Client: The target is a SANT/Myb domain from Hexamita inflata.

Target sequence: MLQHVFIGFNLLAMFQPSYAKIVFHLDRMNSLIAEQLKENIALLQAIHEANHKIVELEFQHDRAQRVRWTAQEDALLRYSAGAFGSDLAKIQAVMVSKTKKQIYFRILYQNRQQAKAE

Starting binder: SEVERIKKRFFKFLRDLRDIVEDLEEVSDSAGISSSEDSKEEYADLLERVSTIEELLEKAENEEQAALVGFAISMLAKRIKAAIKKVLAAILS

The predicted pose of the binder on its target:
């Protein structure tokens, strides 16, 4: 009956020009991610030193109310919502790990929290 | 200024991401790996996300806003890496 010839088919694929290009891109992407991470960390460290006290208080408060949203994700949502208004498609394009539904309800939550603080 | 220097580097990073997605799309088409509208929709979605993050970066006026964009760039880059892995797996299957 049907028998899988795993090795033969996969080995022939490694000689395709597309394989070499994809492997090159994977390696390039690893380097780019590492470089971006280094720059993100350096920038956050500079900001953290300038805003040390405020960041500590936000972590403590966020931990008490945290449900699947990190402080960074909430801050990005506030910034992108300020930039794009009610355009959920653009906000979701920036909030890569979130659905439009998650974003919609999180905006409502943030708005209720802001209203309480006022 | 420091913010403009950071934005310049981040715009270059986004340009590199766009180039990689475009190459990935081309490879998928020419190798016949793009088997469904799901694959084509994924590349279009990634390119739209690059464009929207570029728009947000253009609006950044300080280091704090730039840092938030940097976070978004890192998340997108990880998703693009996953897309590359899918294409590689398809080639090897």
């Amino acid at each position: 009956m049907l028998q899988h010839v795993f090795i033969g088919f996969n080995l022939l694929a490694m000689f395709q020009p597309s394989y070499a290009k994809i492997v090159f891109h994977l390696d390039r992407m690893n380097s780019l991610i590492a470089e971006q991470l280094k720059e993100n960390i350096a920038l956050l460290q500079a900001i953290h030193e300038a805003n040390h006290k405020i960041v500590e208080l936000e972590f403590q408060h966020d931990r008490a109310q945290r449900v699947r949203w990190t402080a960074q994700e909430d801050a990005l949502l506030r910034y992108s919502a300020g930039a794009f208004g009610s355009d959920l498609a653009k906000i979701q394009a920036v909030m890569v790990s979130k659905t439009k539904k998650q974003i919609y309800f999180r905006i409502l939550y943030q708005n209720r929290q802001q209203a309480k603080a006022e | 200024s420091e913010v403009e220097r950071i934005k310049k580097r981040f715009f270059k990073f986004l340009r590199d991401l766009r180039d990689i997605v475009e190459d990935l799309e081309e490879v998928s088409d020419s190798a016949g790996i793009s088997s469904s509208e799901d694959s084509k929709e994924e590349y279009a979605d990634l390119l739209e996300r690059v464009s929207t993050i570029e728009e947000l970066l253009e609006k950044a006026e300080n280091e704090e806003q730039a840092a938030l964009v940097g976070f978004a760039i890192s998340m997108l880059a990880k998703r693009i890496k996953a897309a590359i892995k899918k294409v590689l797996a398809a080639i090897l299957s």

Consultant: All structures and binding outcomes here are computed, with none measured.

Client: The first trial is Glu48→Arg/Glu63→Leu. Binder Glu48, in helix 2, has no steady partner; Glu63, in helix 3, lies against target Leu43 and Ile47. Is the target predicted to be bound less tightly?

Consultant: No, the prediction is for tighter binding, so this becomes the parent sequence. Arg48 hydrogen-bonds to the backbone of target Ala89. Leu63 keeps both neighbours, and probably suits their greasy surface better than a charge does. Either swap could be responsible.

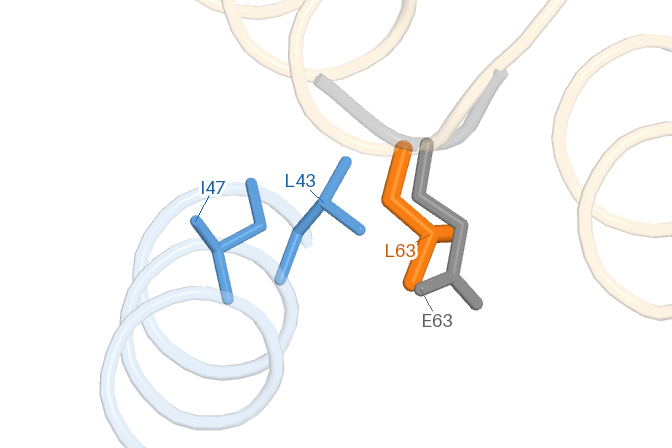
Glu63→Leu beside target Leu43 and Ile47, with the old side chain gray, the new one orange and target residues blue. In every panel, a dashed line is a polar contact in that particular model; some don't hold up in repeat predictions, and the text doesn't count them.

Client: Help me understand how Ile20→Gln/Ile53→Tyr affects recognition. Ile20, in helix 1, touches target His25, Arg28 and Met29; Ile53 touches target Val94.

Consultant: Predicted recognition suffers, and no reliable pose emerges. Polar glutamine may suit Met29 poorly, or tyrosine may be too bulky.

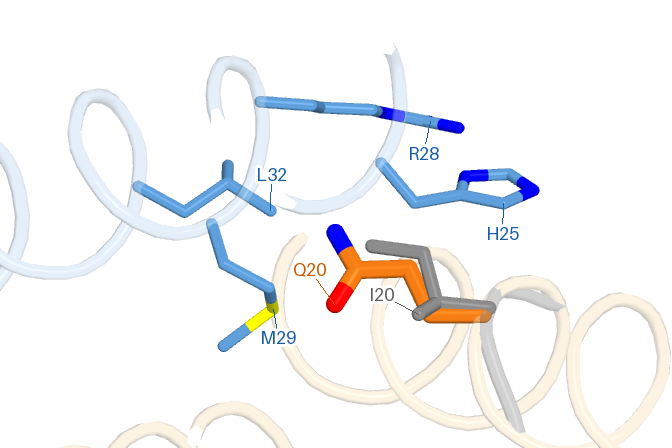
Ile20→Gln, laid onto the earlier pose, with target His25, Arg28, Met29 and Leu32.

Client: Does Phe10→Lys/Ile80→Leu tend to improve or spoil predicted binding? Phe10 covers target Gln36, Glu39 and Leu43, and Ile80 meets target Met29.

Consultant: It tends to spoil predicted binding. Lys10 forms a salt bridge with Glu39 and a hydrogen bond to target Asn40, while Leu80 still meets Met29. Those polar links may not repay losing the ring's broad surface.

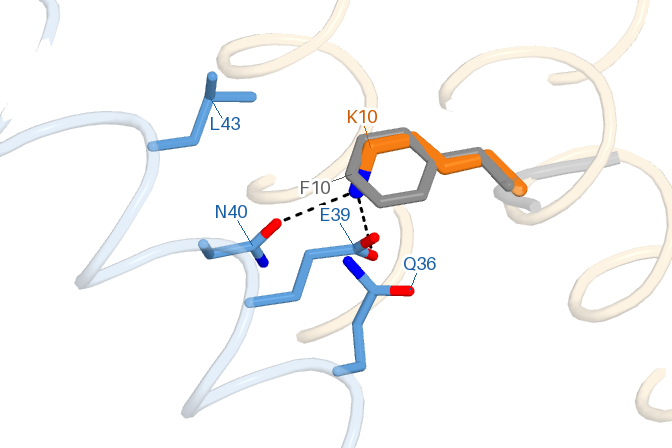
Phe10→Lys with target Gln36, Glu39, Asn40 and Leu43.

Client: Rate Thr52→Leu/Glu64→Phe as positive, negative or null for predicted affinity. Thr52 sits against target Phe84, Lys90 and Ala93; Glu64 touches target Ile47 and hydrogen-bonds to Asn51.

Consultant: Negative, most likely. The binder adopts another pose, with Leu52 grazing target Asn30 and Phe64 grazing Asn40. Extra bulk or the lost hydrogen bond may disfavor the original fit.

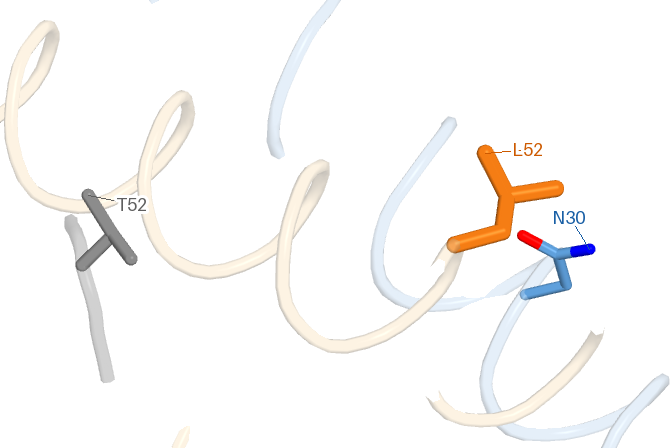
Thr52→Leu near target Asn30, with the old binder laid onto the new pose.

Client: Is Lys59→Phe/Lys78→Trp predicted to bind weaker or stronger than the parent sequence? Lys59 rests on target Ala83, and Lys78 just brushes target Ile33.

Consultant: Weaker, the predictions suggest. Trp78 settles against Ile33, but Phe59 finds no steady partner. Perhaps a rigid ring cannot follow lysine's flexible reach.

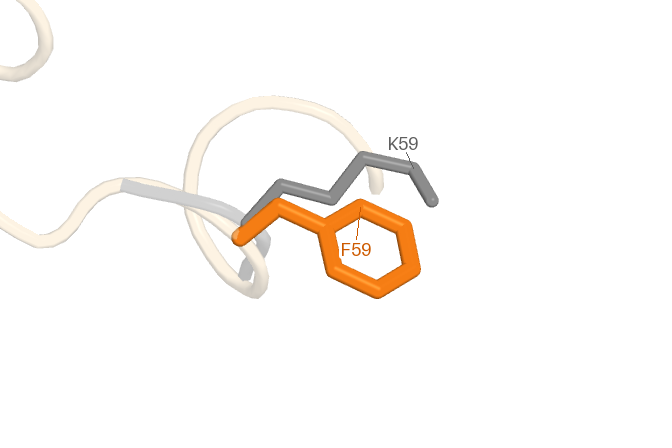
Lys59→Phe, with the old binder laid onto the new pose and no target residue close enough to draw.

Client: Is Leu63→Ala/Leu68→Gly expected to be worse at binding? Leu63 covers target Leu43 and Ile47, and Leu68 nestles among target Ala75, Leu76 and Tyr79.

Consultant: Yes, far worse in the predictions, with no dependable pose. Both swaps strip away hydrophobic surface, and glycine may also loosen helix 3.

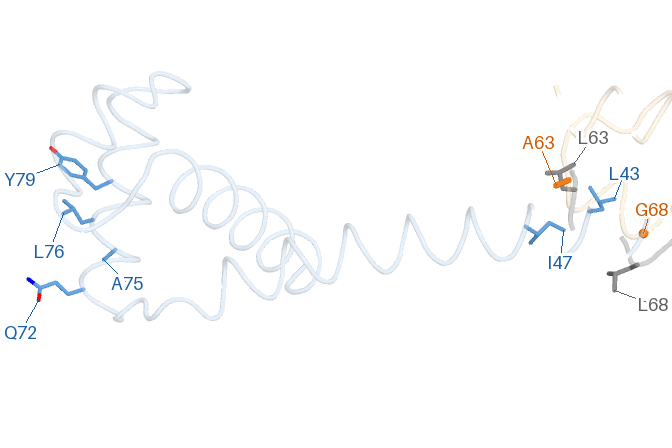
Leu63→Ala/Leu68→Gly with target Leu43, Ile47, Ala75, Leu76 and Tyr79.

Client: Is the target expected to be bound less tightly after Leu56→Ile/Ala67→Glu? Leu56 contacts target Tyr79, Ser80, Phe84 and Val94, and Ala67 faces target Leu43.

Consultant: Yes, less tightly, as modelled. Ile56 trades Val94 for target Ala83. Glu67 hydrogen-bonds to target Gln72 but puts a charge beside Leu43, Leu44 and Ile47, which is plausibly costly.

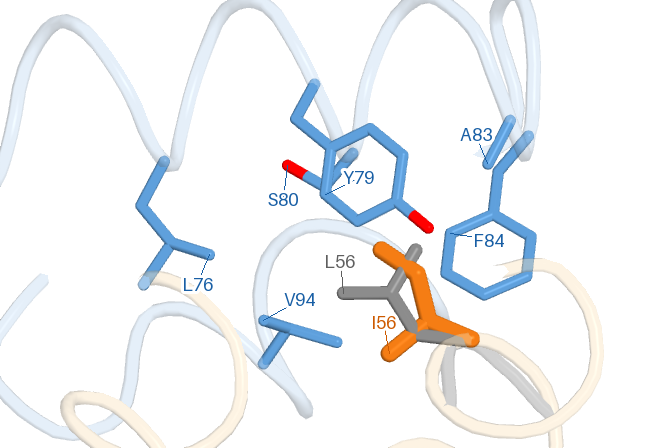
Leu56→Ile with target Tyr79, Ser80, Ala83, Phe84 and Val94.

Client: How does Phe10→Ser/Leu68→Val affect recognition? Phe10 spans target Gln36, Glu39 and Leu43; Leu68 meets target Ala75, Leu76 and Tyr79.

Consultant: Recognition is predicted to suffer. Val68 keeps those partners, but Ser10 only skims Gln36, and binder Ile6 loses Leu43. The missing ring is again a suspect, though valine also favors helices less than leucine.

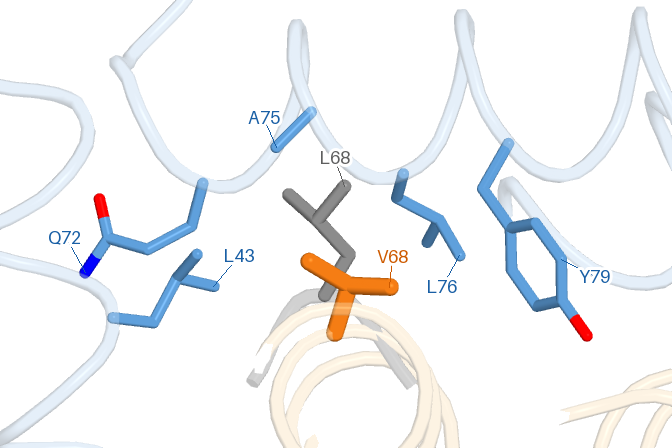
Leu68→Val with target Ala75, Leu76 and Tyr79.

Client: Please tell me whether Lys59→Arg/Leu63→Phe improves or spoils modelled binding. Lys59 touches target Ala83, and Leu63 target Leu43 and Ile47.

Consultant: It seems to do neither in the predictions, so the parent sequence stays. Both keep their neighbours, and Arg59 adds a hydrogen bond to Ala83's backbone. Each swap preserves the general chemistry, which may explain the tolerance.

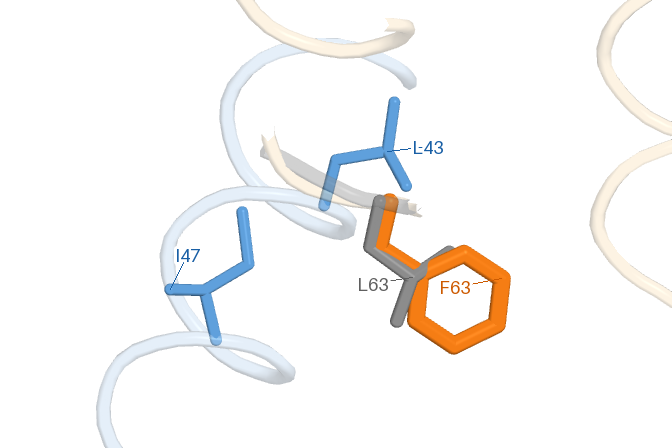
Leu63→Phe with target Leu43 and Ile47.

Client: How do you rate Arg9→Gln/Ile53→Leu/Leu92→Arg? Arg9 forms a salt bridge with target Glu39, Ile53 touches target Val94, and Leu92 lies on target Tyr19.

Consultant: Most likely negative for predicted affinity. Leu53 keeps Val94, but Gln9 loses the bridge and Arg92 leaves Tyr19, merely brushing target Asn10. Either loss could matter.

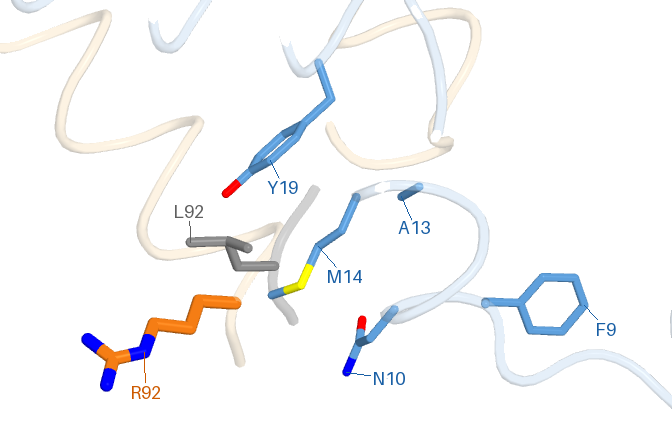
Leu92→Arg with target Phe9, Asn10 and Tyr19.

Client: Would Arg9→Gln/Glu55→Asp/Phe71→Ile be expected to bind weaker or stronger? Arg9 and Glu55 pair with target Glu39 and Lys90 respectively; Phe71 spans target Gln72, Glu73 and Leu76.

Consultant: Weaker is the prediction. Both salt bridges vanish, presumably because glutamine is neutral and aspartate too short, and Ile71 reaches only Gln72. The costs cannot be separated.

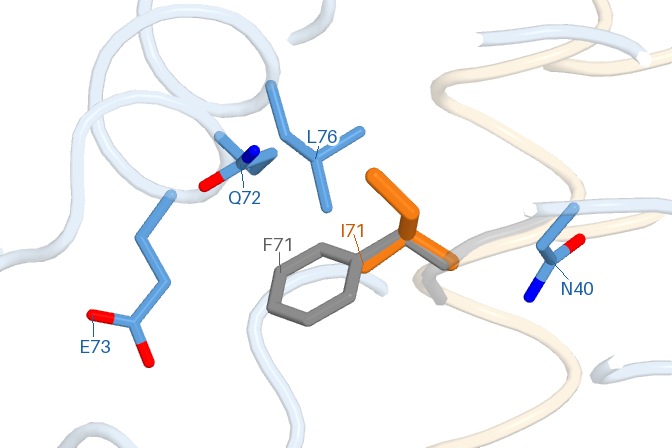
Phe71→Ile with target Gln72, Glu73 and Leu76.

Client: Is Ile6→Thr/Leu56→Pro worse than the parent sequence? Ile6 touches target Leu43, and Leu56 sits among target Tyr79, Ser80, Phe84 and Val94.

Consultant: Yes, its computed binding is worse. Thr6 keeps Leu43, while Pro56 loses Ser80 and Val94 and may distort helix 2. Like isoleucine earlier, proline misses Val94, hinting that leucine's reach matters.

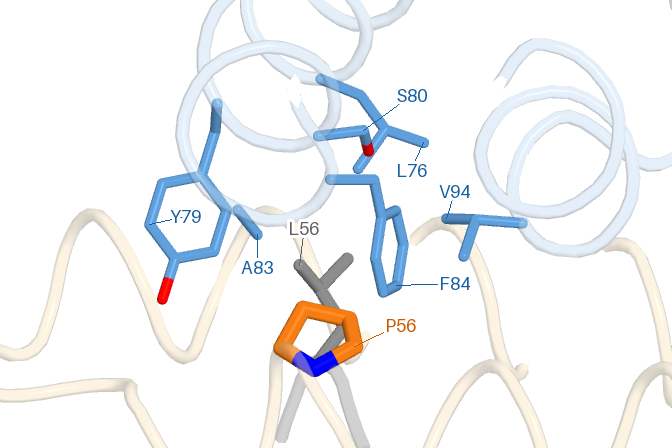
Leu56→Pro with target Tyr79, Ser80, Phe84 and Val94.

Client: Will modelled binding be less tight after Phe13→Arg/Ala66→Leu? Phe13 lies along target Leu32, Glu35 and Gln36, and Ala66 grazes target Leu43.

Consultant: No, it is predicted to be tighter, making this the parent sequence. Arg13 hydrogen-bonds to Gln36 and forms a salt bridge with target Glu39, while Leu66 still only grazes Leu43. A positive charge on this acidic stretch is the likelier help, though it is not tested alone.

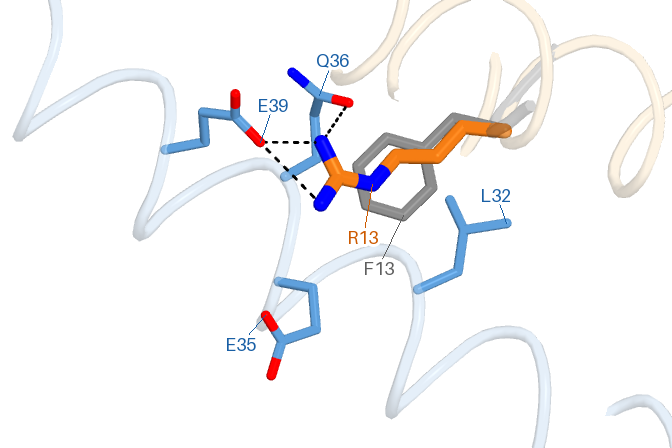
Phe13→Arg with target Leu32, Glu35, Gln36 and Glu39.

Client: What does Arg13→Leu/Leu88→Met do to recognition? Arg13 engages target Glu35, Gln36 and Glu39; Leu88 touches target Tyr19 and Ile22.

Consultant: Predicted recognition suffers badly. Met88 keeps its partners and adds target Leu26, but Leu13 touches only target Leu32. Losing arginine's polar links is the probable cause.

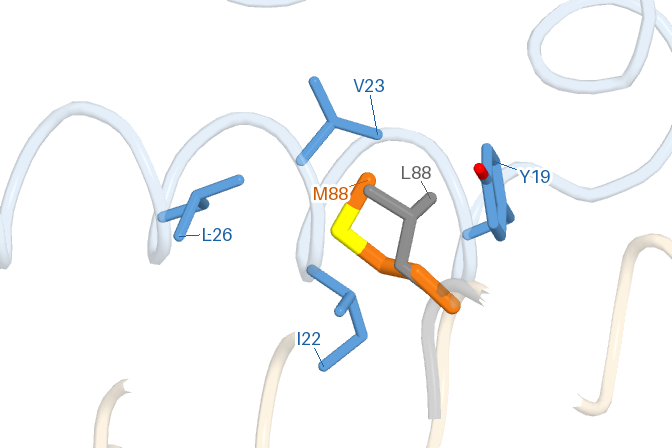
Leu88→Met with target Tyr19, Ile22 and Leu26.

Client: Does Phe10→Asn/Arg13→Phe/Val27→Ile improve or spoil computed binding? Phe10 and Arg13 both contact target Gln36 and Glu39, and Val27 meets target Ser18, Lys21 and Ile22.

Consultant: It tends to spoil it, by prediction. Ile27 keeps the same neighbours, whereas Asn10 hardly reaches Gln36 and Phe13 cannot form a salt bridge. I suspect those two swaps.

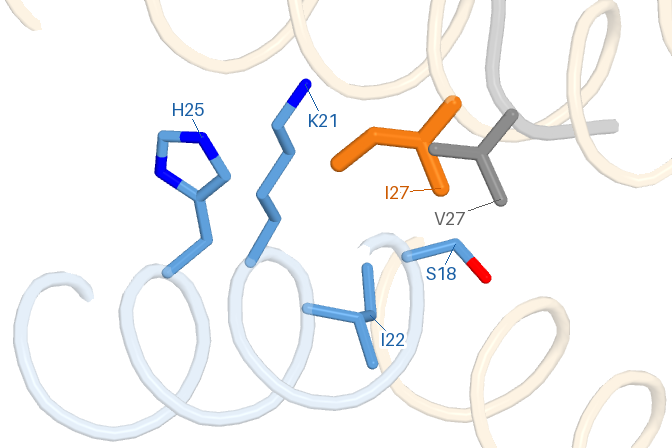
Val27→Ile with target Ser18, Lys21 and Ile22.

Client: Rate Leu17→Met/Asp19→Glu/Val27→Ile. Leu17 touches target Met29 and Leu32, Asp19 has no steady partner, and Val27 meets target Ser18, Lys21 and Ile22.

Consultant: Probably positive for predicted affinity, and it becomes the parent sequence. Met17 keeps both partners and Ile27 loses Ser18. Glu19 forms a salt bridge with target Arg28, so its extra length may help, though the swaps share the credit.

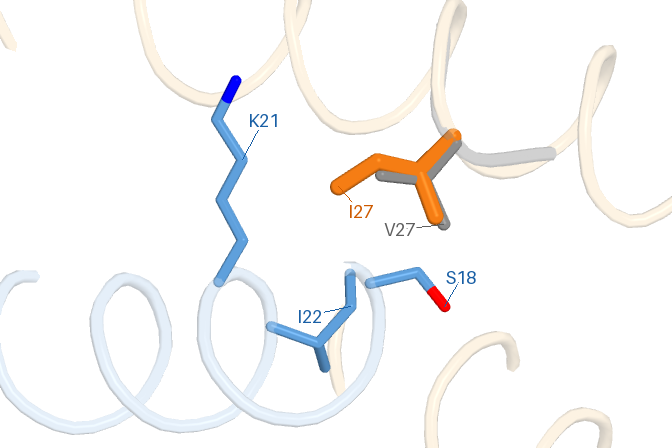
Val27→Ile with target Ser18, Lys21 and Ile22.

Client: Is Arg13→Met/Thr52→Val predicted to bind weaker or stronger? Arg13 now pairs with target Glu35 and Glu39 and hydrogen-bonds to Gln36; Thr52 touches target Phe84, Lys90 and Ala93.

Consultant: Much weaker, as computed. Val52 keeps its neighbours. Met13 lies along target Leu32, Glu35 and Gln36 without arginine's salt bridges or hydrogen bond, again suggesting that charge matters here.

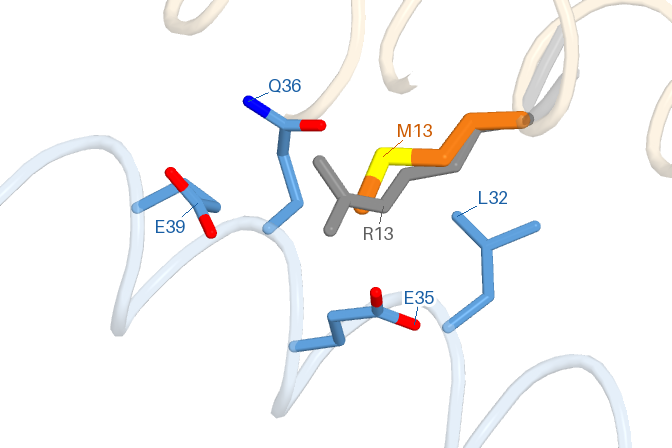
Arg13→Met with target Leu32, Glu35, Gln36 and Glu39.

Client: Is Arg48→Ile/Lys78→Trp expected to be worse at binding? Arg48 now only skims target Ala89, Gln92 and Ala93, and Lys78 brushes target Ile33.

Consultant: No, predicted binding is comparable, so the parent sequence stays. Ile48 has no steady partner, and Trp78 leans on Ile33. Both positions look tolerant, which points toward Phe59 in the earlier Trp78 trial.

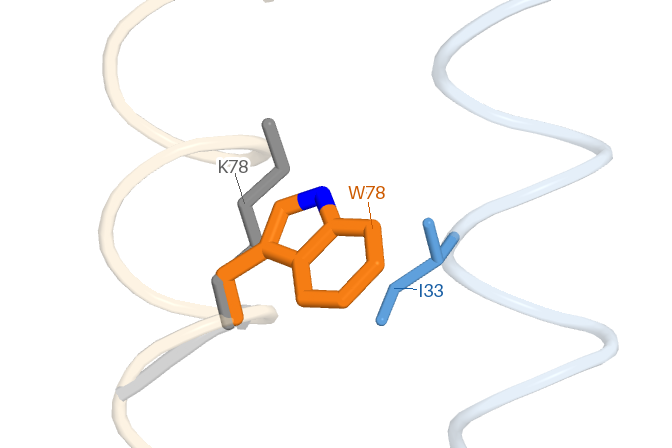
Lys78→Trp with target Ile33.

Client: Which design is best overall?

Consultant: The one carrying Phe13→Arg/Leu17→Met/Asp19→Glu/Val27→Ile/Glu48→Arg/Glu63→Leu/Ala66→Leu. It is predicted to bind far better than the start, with a confidently modelled interface.

Final binder: SEVERIKKRFFKRLRDMREIVEDLEEISDSAGISSSEDSKEEYADLLRRVSTIEELLEKAENLEQLALVGFAISMLAKRIKAAIKKVLAAILS

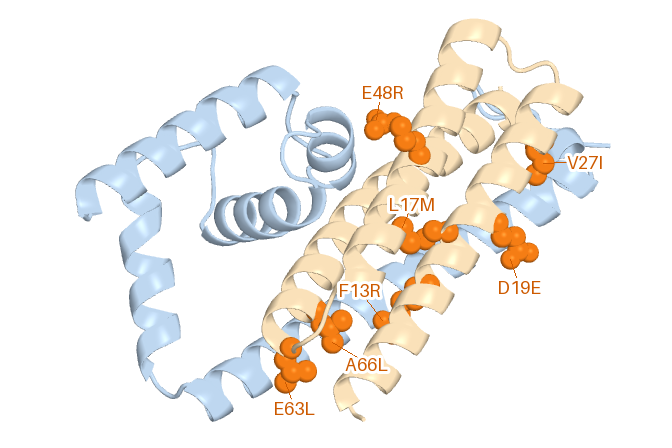
The final complex, with the target pale blue, the binder pale orange and side chains that differ from the start as orange spheres.

Client: What does this target want from a binder?

Consultant: Swaps always come in groups, so single positions are inferred. The predictions favor matched charges: binder Arg9 and Arg13 facing target Glu39 and Glu35, Asp16 and Glu19 facing target Arg28, and Glu55 reaching target Lys90.

They also favor well-fitted hydrophobic side chains: binder Phe10 by target Leu43, Ile20 by Met29, Leu56 between Tyr79 and Val94, Leu68 and Phe71 by Leu76, and Leu92 by Tyr19. Binder position 63 accepts leucine or phenylalanine, and 59 lysine or arginine.

They disfavor neutral residues at binder positions 9 and 13, polar ones at 10, added bulk at 52 and 64 together, a charge at 67, and glycine or proline within the contacting helices.